The target is a YopX family protein from the Bacillus cereus group. Its binding site lies mostly on strands, with contributions from loops and a helix, and mixes aromatic, aliphatic and charged side chains.

Target sequence: MIRLKFRAYDSLENKMYEVTEISFERGQIGVLFRGHLKNYFDFDEVLLLQFTGWADKHNNEIYEKDILMKKEEKYIVDYDFNCNGYICTSTSHNKSYHLNDLIKSGYVVEGSSLLTK

The starting design, an 83-residue minibinder: GPETFDDLVEGMVESDDPEVKREYLLAIVDFLKRNGITDPDEAEEKIVAEMRALGRPEQIGEMEKELRDIYEKRRARRRRRRR

Computed backbone of the complex, before any changes:
Amino acid sequence: MIRLKFRAYDSLENKMYEVTEISFERGQIGVLFRGHLKNYFDFDEVLLLQFTGWADKHNNEIYEKDILMKKEEKYIVDYDFNCNGYICTSTSHNKSYHLNDLIKSGYVVEGSSLLTK
Amino acid sequence: GPETFDDLVEGMVESDDPEVKREYLLAIVDFLKRNGITDPDEAEEKIVAEMRALGRPEQIGEMEKELRDIYEKRRARRRRRRR
């Protein structure tokens, strides 16, 4: 069963938060600062990043825009509407692979590409 | 229990970490917004009054600097969306 989970990226503060609530009626996204401090954003104030449904070999959950790395090879996770699935694109080469192929090859989450320079 | 305005300001002044202080300040600004206070001068007045009530007037200068930065960033974002 796929669980619906999201992160919220605030580009003004360059911060990533765990999403605890999405209210379509109020147009708001609830997040948790430091595990206990609740805050709310309007939909246009943050970028929602969906959990892919997959984890790496260390059980790190993989989200949209995560970096998957093995040795020095890095790939960014994105949803591809043409493929109807998650595609990972190299940061240094013109190569792309399906997410599950990189997981099988032992790639692991390094962090979010939105938080790196 | 639910975070109150006073709880948020207390958390901000009691934190040693500037990054944590800023996170509290962001939550304060958003709390005030949800309660109909969006004017930066009105927000500053309310926060300063509470910091004085908590006996921490020495922190007001740095808070005001951070608060101006928060509102300036948000003001700049709003101008970009209108273009």

All structures and outcomes here come from computer prediction, with nothing measured at the bench. The binder initially meets the site mainly through helix 2, assisted by helix 4. Each trial edits the working design, the best so far, and is compared with it. Edits carry forward only where stated. Target residues are always labelled as such; all others are the binder's.

Q: What does D30T do in helix 2?

A: It is predicted to strengthen binding greatly, and it enters the working design. Both side chains hydrogen-bond to target N39, but threonine packs against target Y40 instead of target N39. Elsewhere, E23 gains a hydrogen bond to target Y17, and D17 a salt bridge to target R34. A neutral hydroxyl may suit this spot because it costs less to bury than a carboxylate.

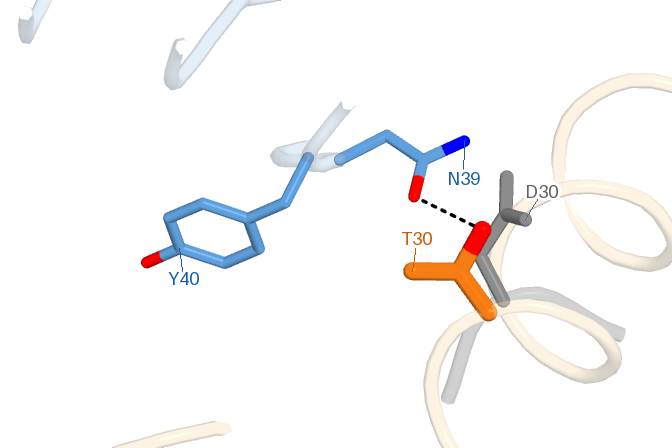
D30T with target N39 and Y40, showing the old side chain in gray, the new in orange and the target's residues in blue. In every panel, a dashed line is a polar contact in that particular model; the text goes by what most predictions agree on, which may be fewer bonds.

Q: How does R77Q fare in helix 4?

A: It underperforms badly in silico. Glutamine still rests against target L12, but loses arginine's salt bridge and backbone hydrogen bond to target E45. The bond between E23 and target Y17 also disappears, so the cost may extend beyond helix 4.

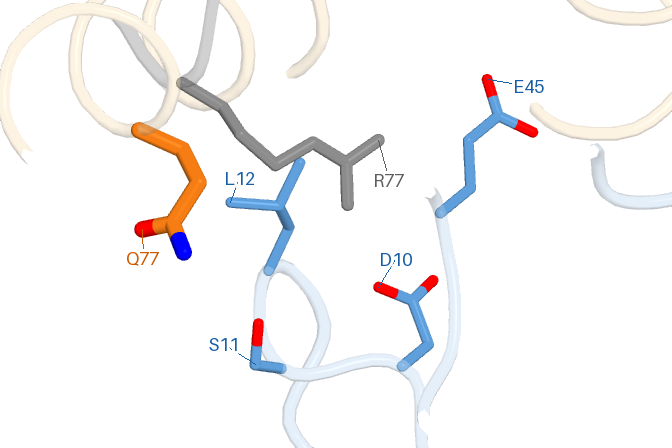
R77Q with target D10, S11, L12 and E45.

Q: What happens when D17E, in a loop, accompanies E23W in helix 2?

A: Predicted binding is sharply reduced. E17 preserves the salt bridge to target R34. Tryptophan adds contact with target L37, K38 and N39, but lacks glutamate's hydrogen bond to target Y17, while T30 loses its bond to target N39. The bulky ring may disrupt polar pairing, though neither edit is tested alone.

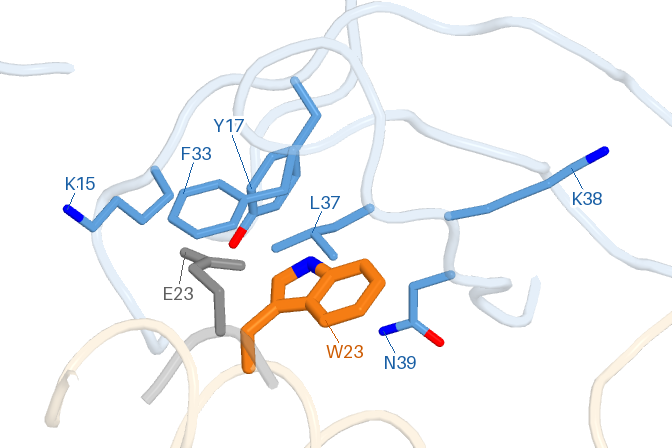
E23W with target K15, Y17, F33, L37, K38 and N39.

Q: What about A27H in helix 2 with I70R in helix 4?

A: The pair is predicted to be severely damaging. Beforehand, A27 sits against target N39 and I70 only grazes target E13. Afterwards the binder cannot be placed reliably, so there are no contacts to show which edit is responsible.

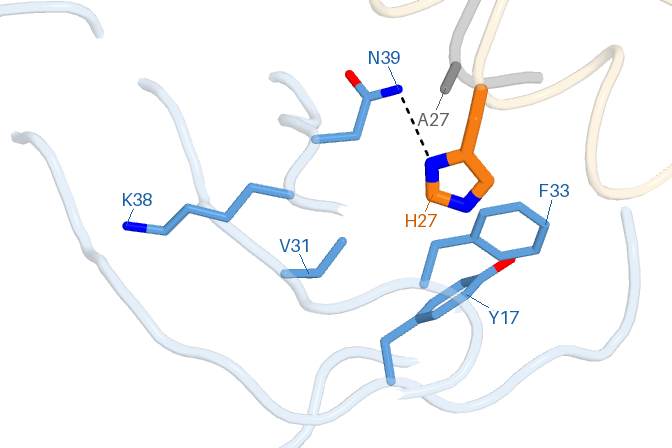
A27H with target Y17, V31, F33, K38 and N39.

Q: What is the effect of L8A in helix 1?

A: It is predicted to weaken binding greatly. Either side chain merely brushes target L37, so direct contact does not explain this. Leucine may support the binder's fold: without it, D17 and E19 lose their salt bridges to target R34, and E23 its bond to target Y17.

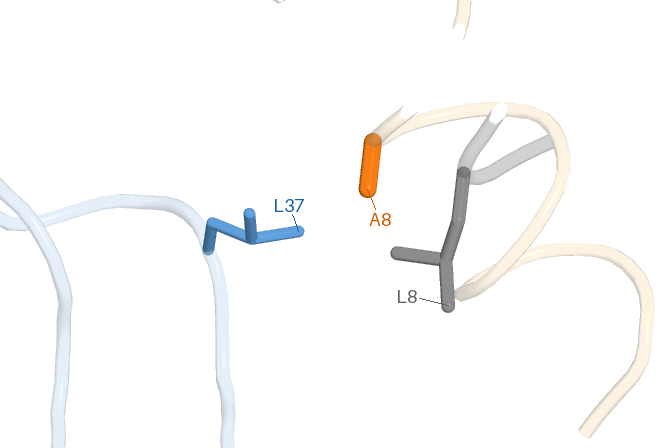
L8A with target L37.

Q: How does the design respond to E19D in helix 2?

A: Predicted binding is reduced. Glutamate forms salt bridges with target K15 and R34 and lies against target F33, whereas aspartate only skims target R34. The charge is the same, so the shorter reach probably matters.

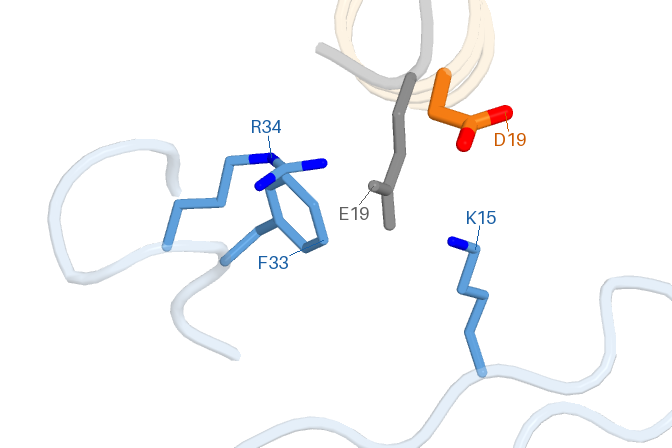
E19D with target K15, F33 and R34.

Q: What do Y24F and L26I do together in helix 2?

A: They underperform by a wide margin in silico. Position 24 still contacts target L37, and position 26 target E13. However, E23 trades its bond to target Y17 for a salt bridge to target R34, which loses D17 and E19 as partners. This rearrangement may be the cost, but it cannot be assigned to either edit.

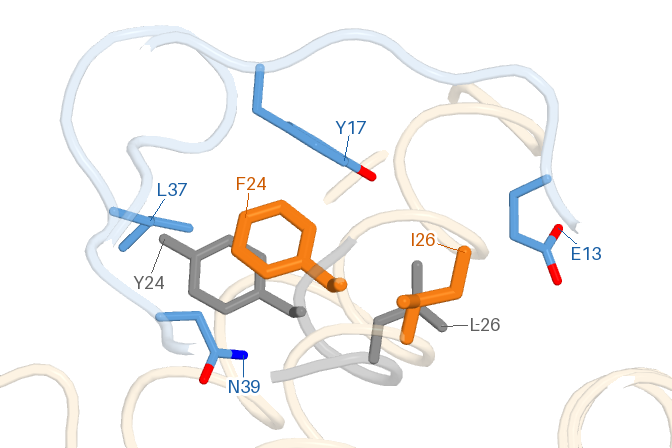
Y24F and L26I with target E13, Y17, L37 and N39.

Q: What follows from R34L in the binder's helix 2?

A: The edit is predicted to be tolerated, but is not kept. Arginine hydrogen-bonds to target Q28 and leans on target Y40, while leucine hardly reaches target Q28. Those contacts seem dispensable, or are offset by new packing between V20 and target F33.

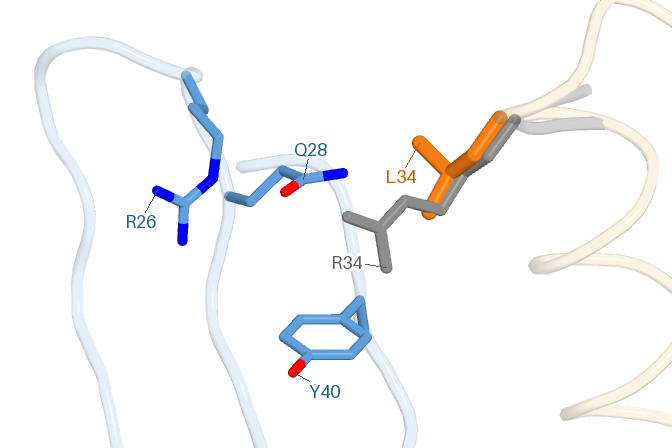
Binder edit R34L with target R26, Q28 and Y40.

Q: And V20F, in the same helix?

A: Predicted binding is essentially unchanged, and valine stays. Phenylalanine settles against target F33 and R34, which valine scarcely contacts, but the extra packing brings no evident benefit.

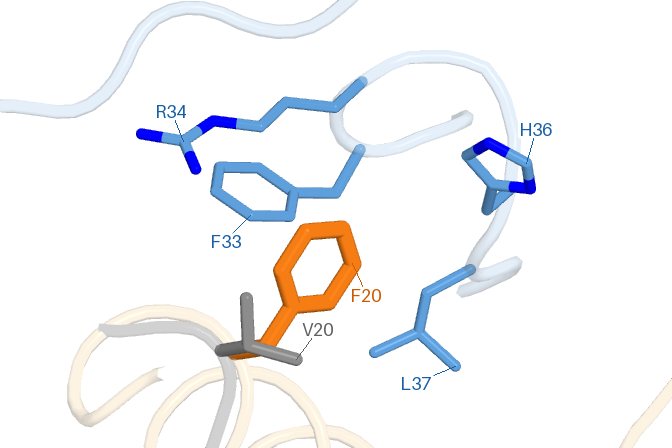
V20F with target F33, R34, H36 and L37.

Q: What does T30S do in helix 2?

A: It outperforms the working design in silico and is carried forward. Threonine's bond to target N39 and packing against target Y40 give way to a hydrogen bond with the backbone of target Y40. R74 also gains a salt bridge to target E45. Shedding the methyl group may let the hydroxyl approach the strand's backbone.

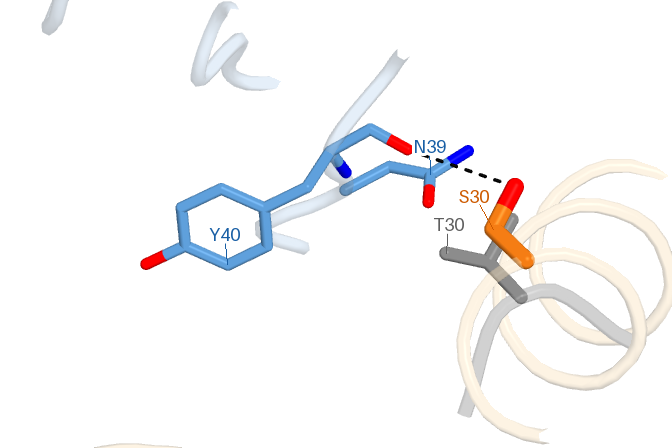
T30S with target N39 and Y40.

Q: With S30 in place, how does R77Q fare?

A: It is predicted to weaken binding. Glutamine retains both the contact with target L12 and the bond to the backbone of target E45, so local contacts offer no explanation. Farther away, E23 shifts from target Y17 to target R34, and D17 loses its salt bridge.

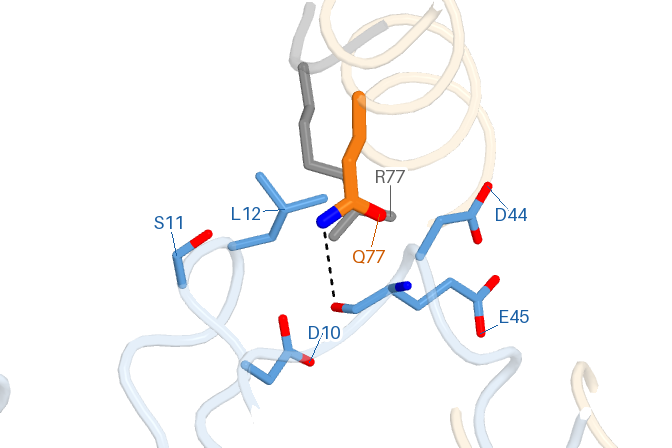
R77Q with target D10, S11, L12, D44 and E45.

Q: What comes of R81A, in the loop after helix 4?

A: Predicted binding holds about level, and the edit is not adopted. Arginine offers target D44 a salt bridge, a backbone hydrogen bond and packing, while alanine makes no lasting contact. Such interactions near a chain end may be too mobile or exposed to contribute much.

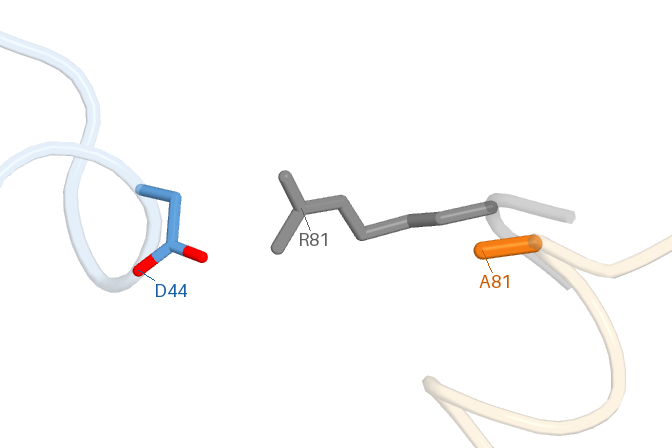
R81A with target D44.

Q: How does A27I affect the design?

A: This helix 2 edit is predicted to be damaging. Alanine touches target N39, and isoleucine reaches target F33 and L37 as well. Yet E23 loses its links to target K15 and Y17, suggesting that the added bulk shifts the helix.

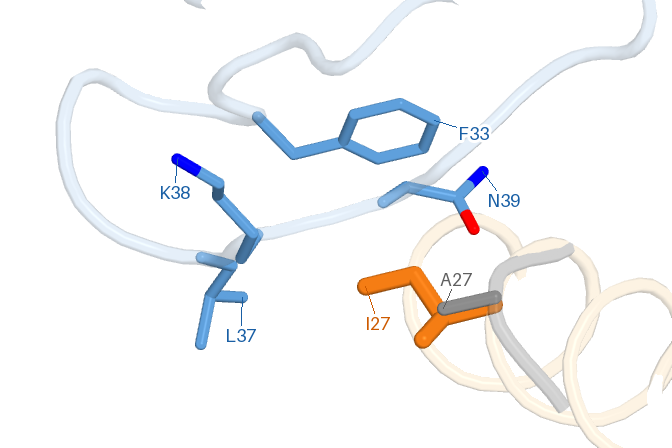
A27I with target F33, L37, K38 and N39.

Q: What happens when V20A is paired with R77Q?

A: The combination underperforms in silico. Alanine keeps valine's contact with target R34 but loses target F33, while Q77 retains arginine's contacts with target L12 and E45. E23 parts from target K15 and Y17. Since R77Q alone also underperforms, the part played by V20A is unclear.

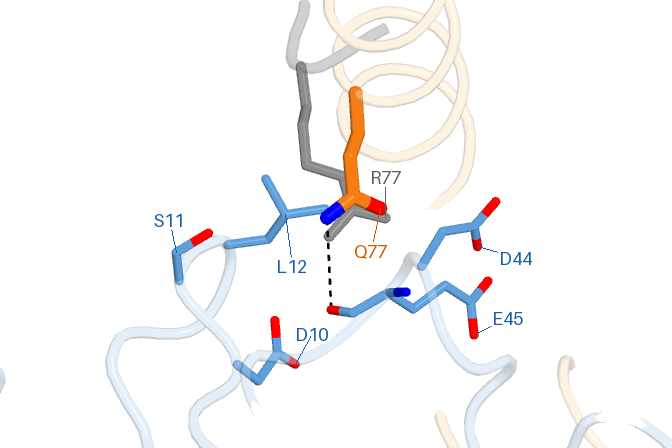
R77Q with target D10, S11, L12, D44 and E45.

Q: What is the effect of E23D in helix 2?

A: Predicted binding is reduced. Aspartate keeps the salt bridge to target K15 and the contact with target F33, but misses target Y17. It also pairs with target R34, in place of D17 and E19. Glutamate's length appears to support a more favorable arrangement.

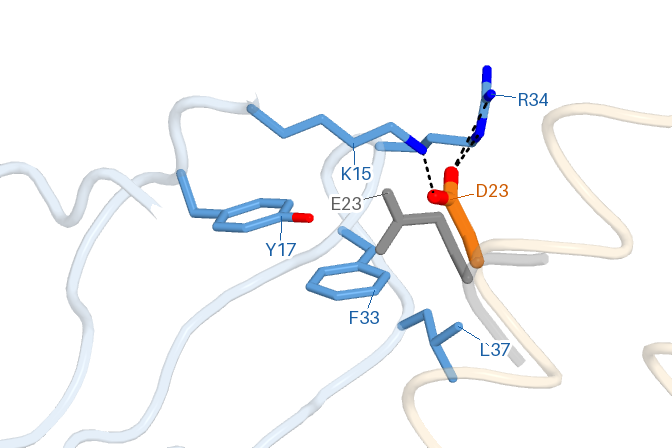
E23D with target K15, Y17, F33, R34 and L37.

Q: What happens when E3Q, in the N-terminal loop, is paired with R77Q?

A: The pair is predicted to be advantageous, and both edits are kept. E3 only brushes target H36, L37 and K38, whereas Q3 packs against target K38 and hydrogen-bonds to its backbone. Q77 stays on target L12 without arginine's bond to target E45, and R74 gains a salt bridge to target D10. Because R77Q alone underperforms on this same working design, the gain points to E3Q, at least in this pairing, perhaps through its backbone bond.

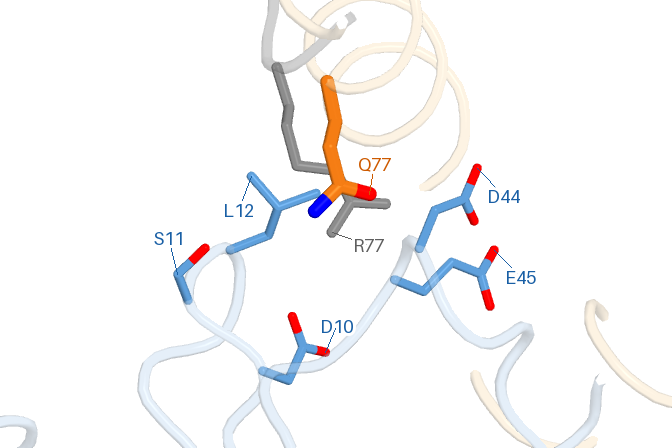
R77Q with target D10, S11, L12, D44 and E45.

The best design overall carries E3Q, D30S and R77Q. It far outperforms the start in silico, and its interface is predicted with confidence.

Final sequence: GPQTFDDLVEGMVESDDPEVKREYLLAIVSFLKRNGITDPDEAEEKIVAEMRALGRPEQIGEMEKELRDIYEKRRAQRRRRRR

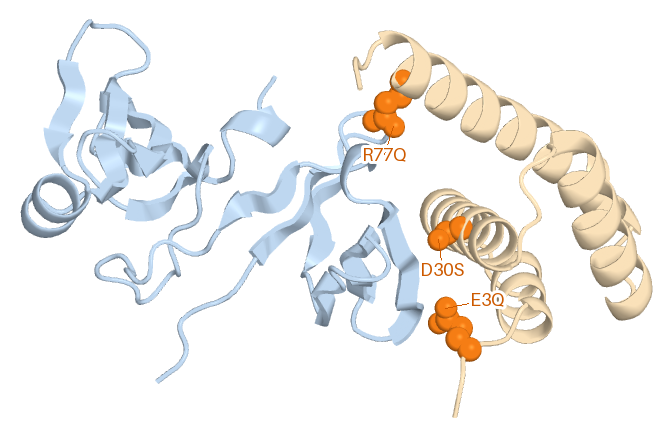
The whole final complex, with the target pale blue, the binder pale orange and the side chains that differ from the start as orange spheres.

For this target, the predictions favor an interface carried by helix 2, with well-placed polar groups. Position 30 does best with a small, neutral hydroxyl: in the final model, serine bonds to target N39 and the backbone of target Y40. Positions 19 and 23 favor glutamate over aspartate, the first reaching target K15 and R34, the second target Y17. Position 27 favors a small alanine. Outside that helix, the models support glutamine at position 3, against target K38, and leucine at position 8. Salt bridges from D17, R22, K33 and R74, and helix 4 packing around target L12, round out the modelled interface, though their individual worth is not isolated.

The predictions argue against bulk at position 27, shorter acids at 19 or 23, R77Q on its own, and the pairs D17E with E23W and Y24F with L26I. They are more forgiving of V20F, R34L and R81A. Extra packing alone is a poor guide, and losing the hydrogen bond between E23 and target Y17 is a recurring sign of weaker predicted binding.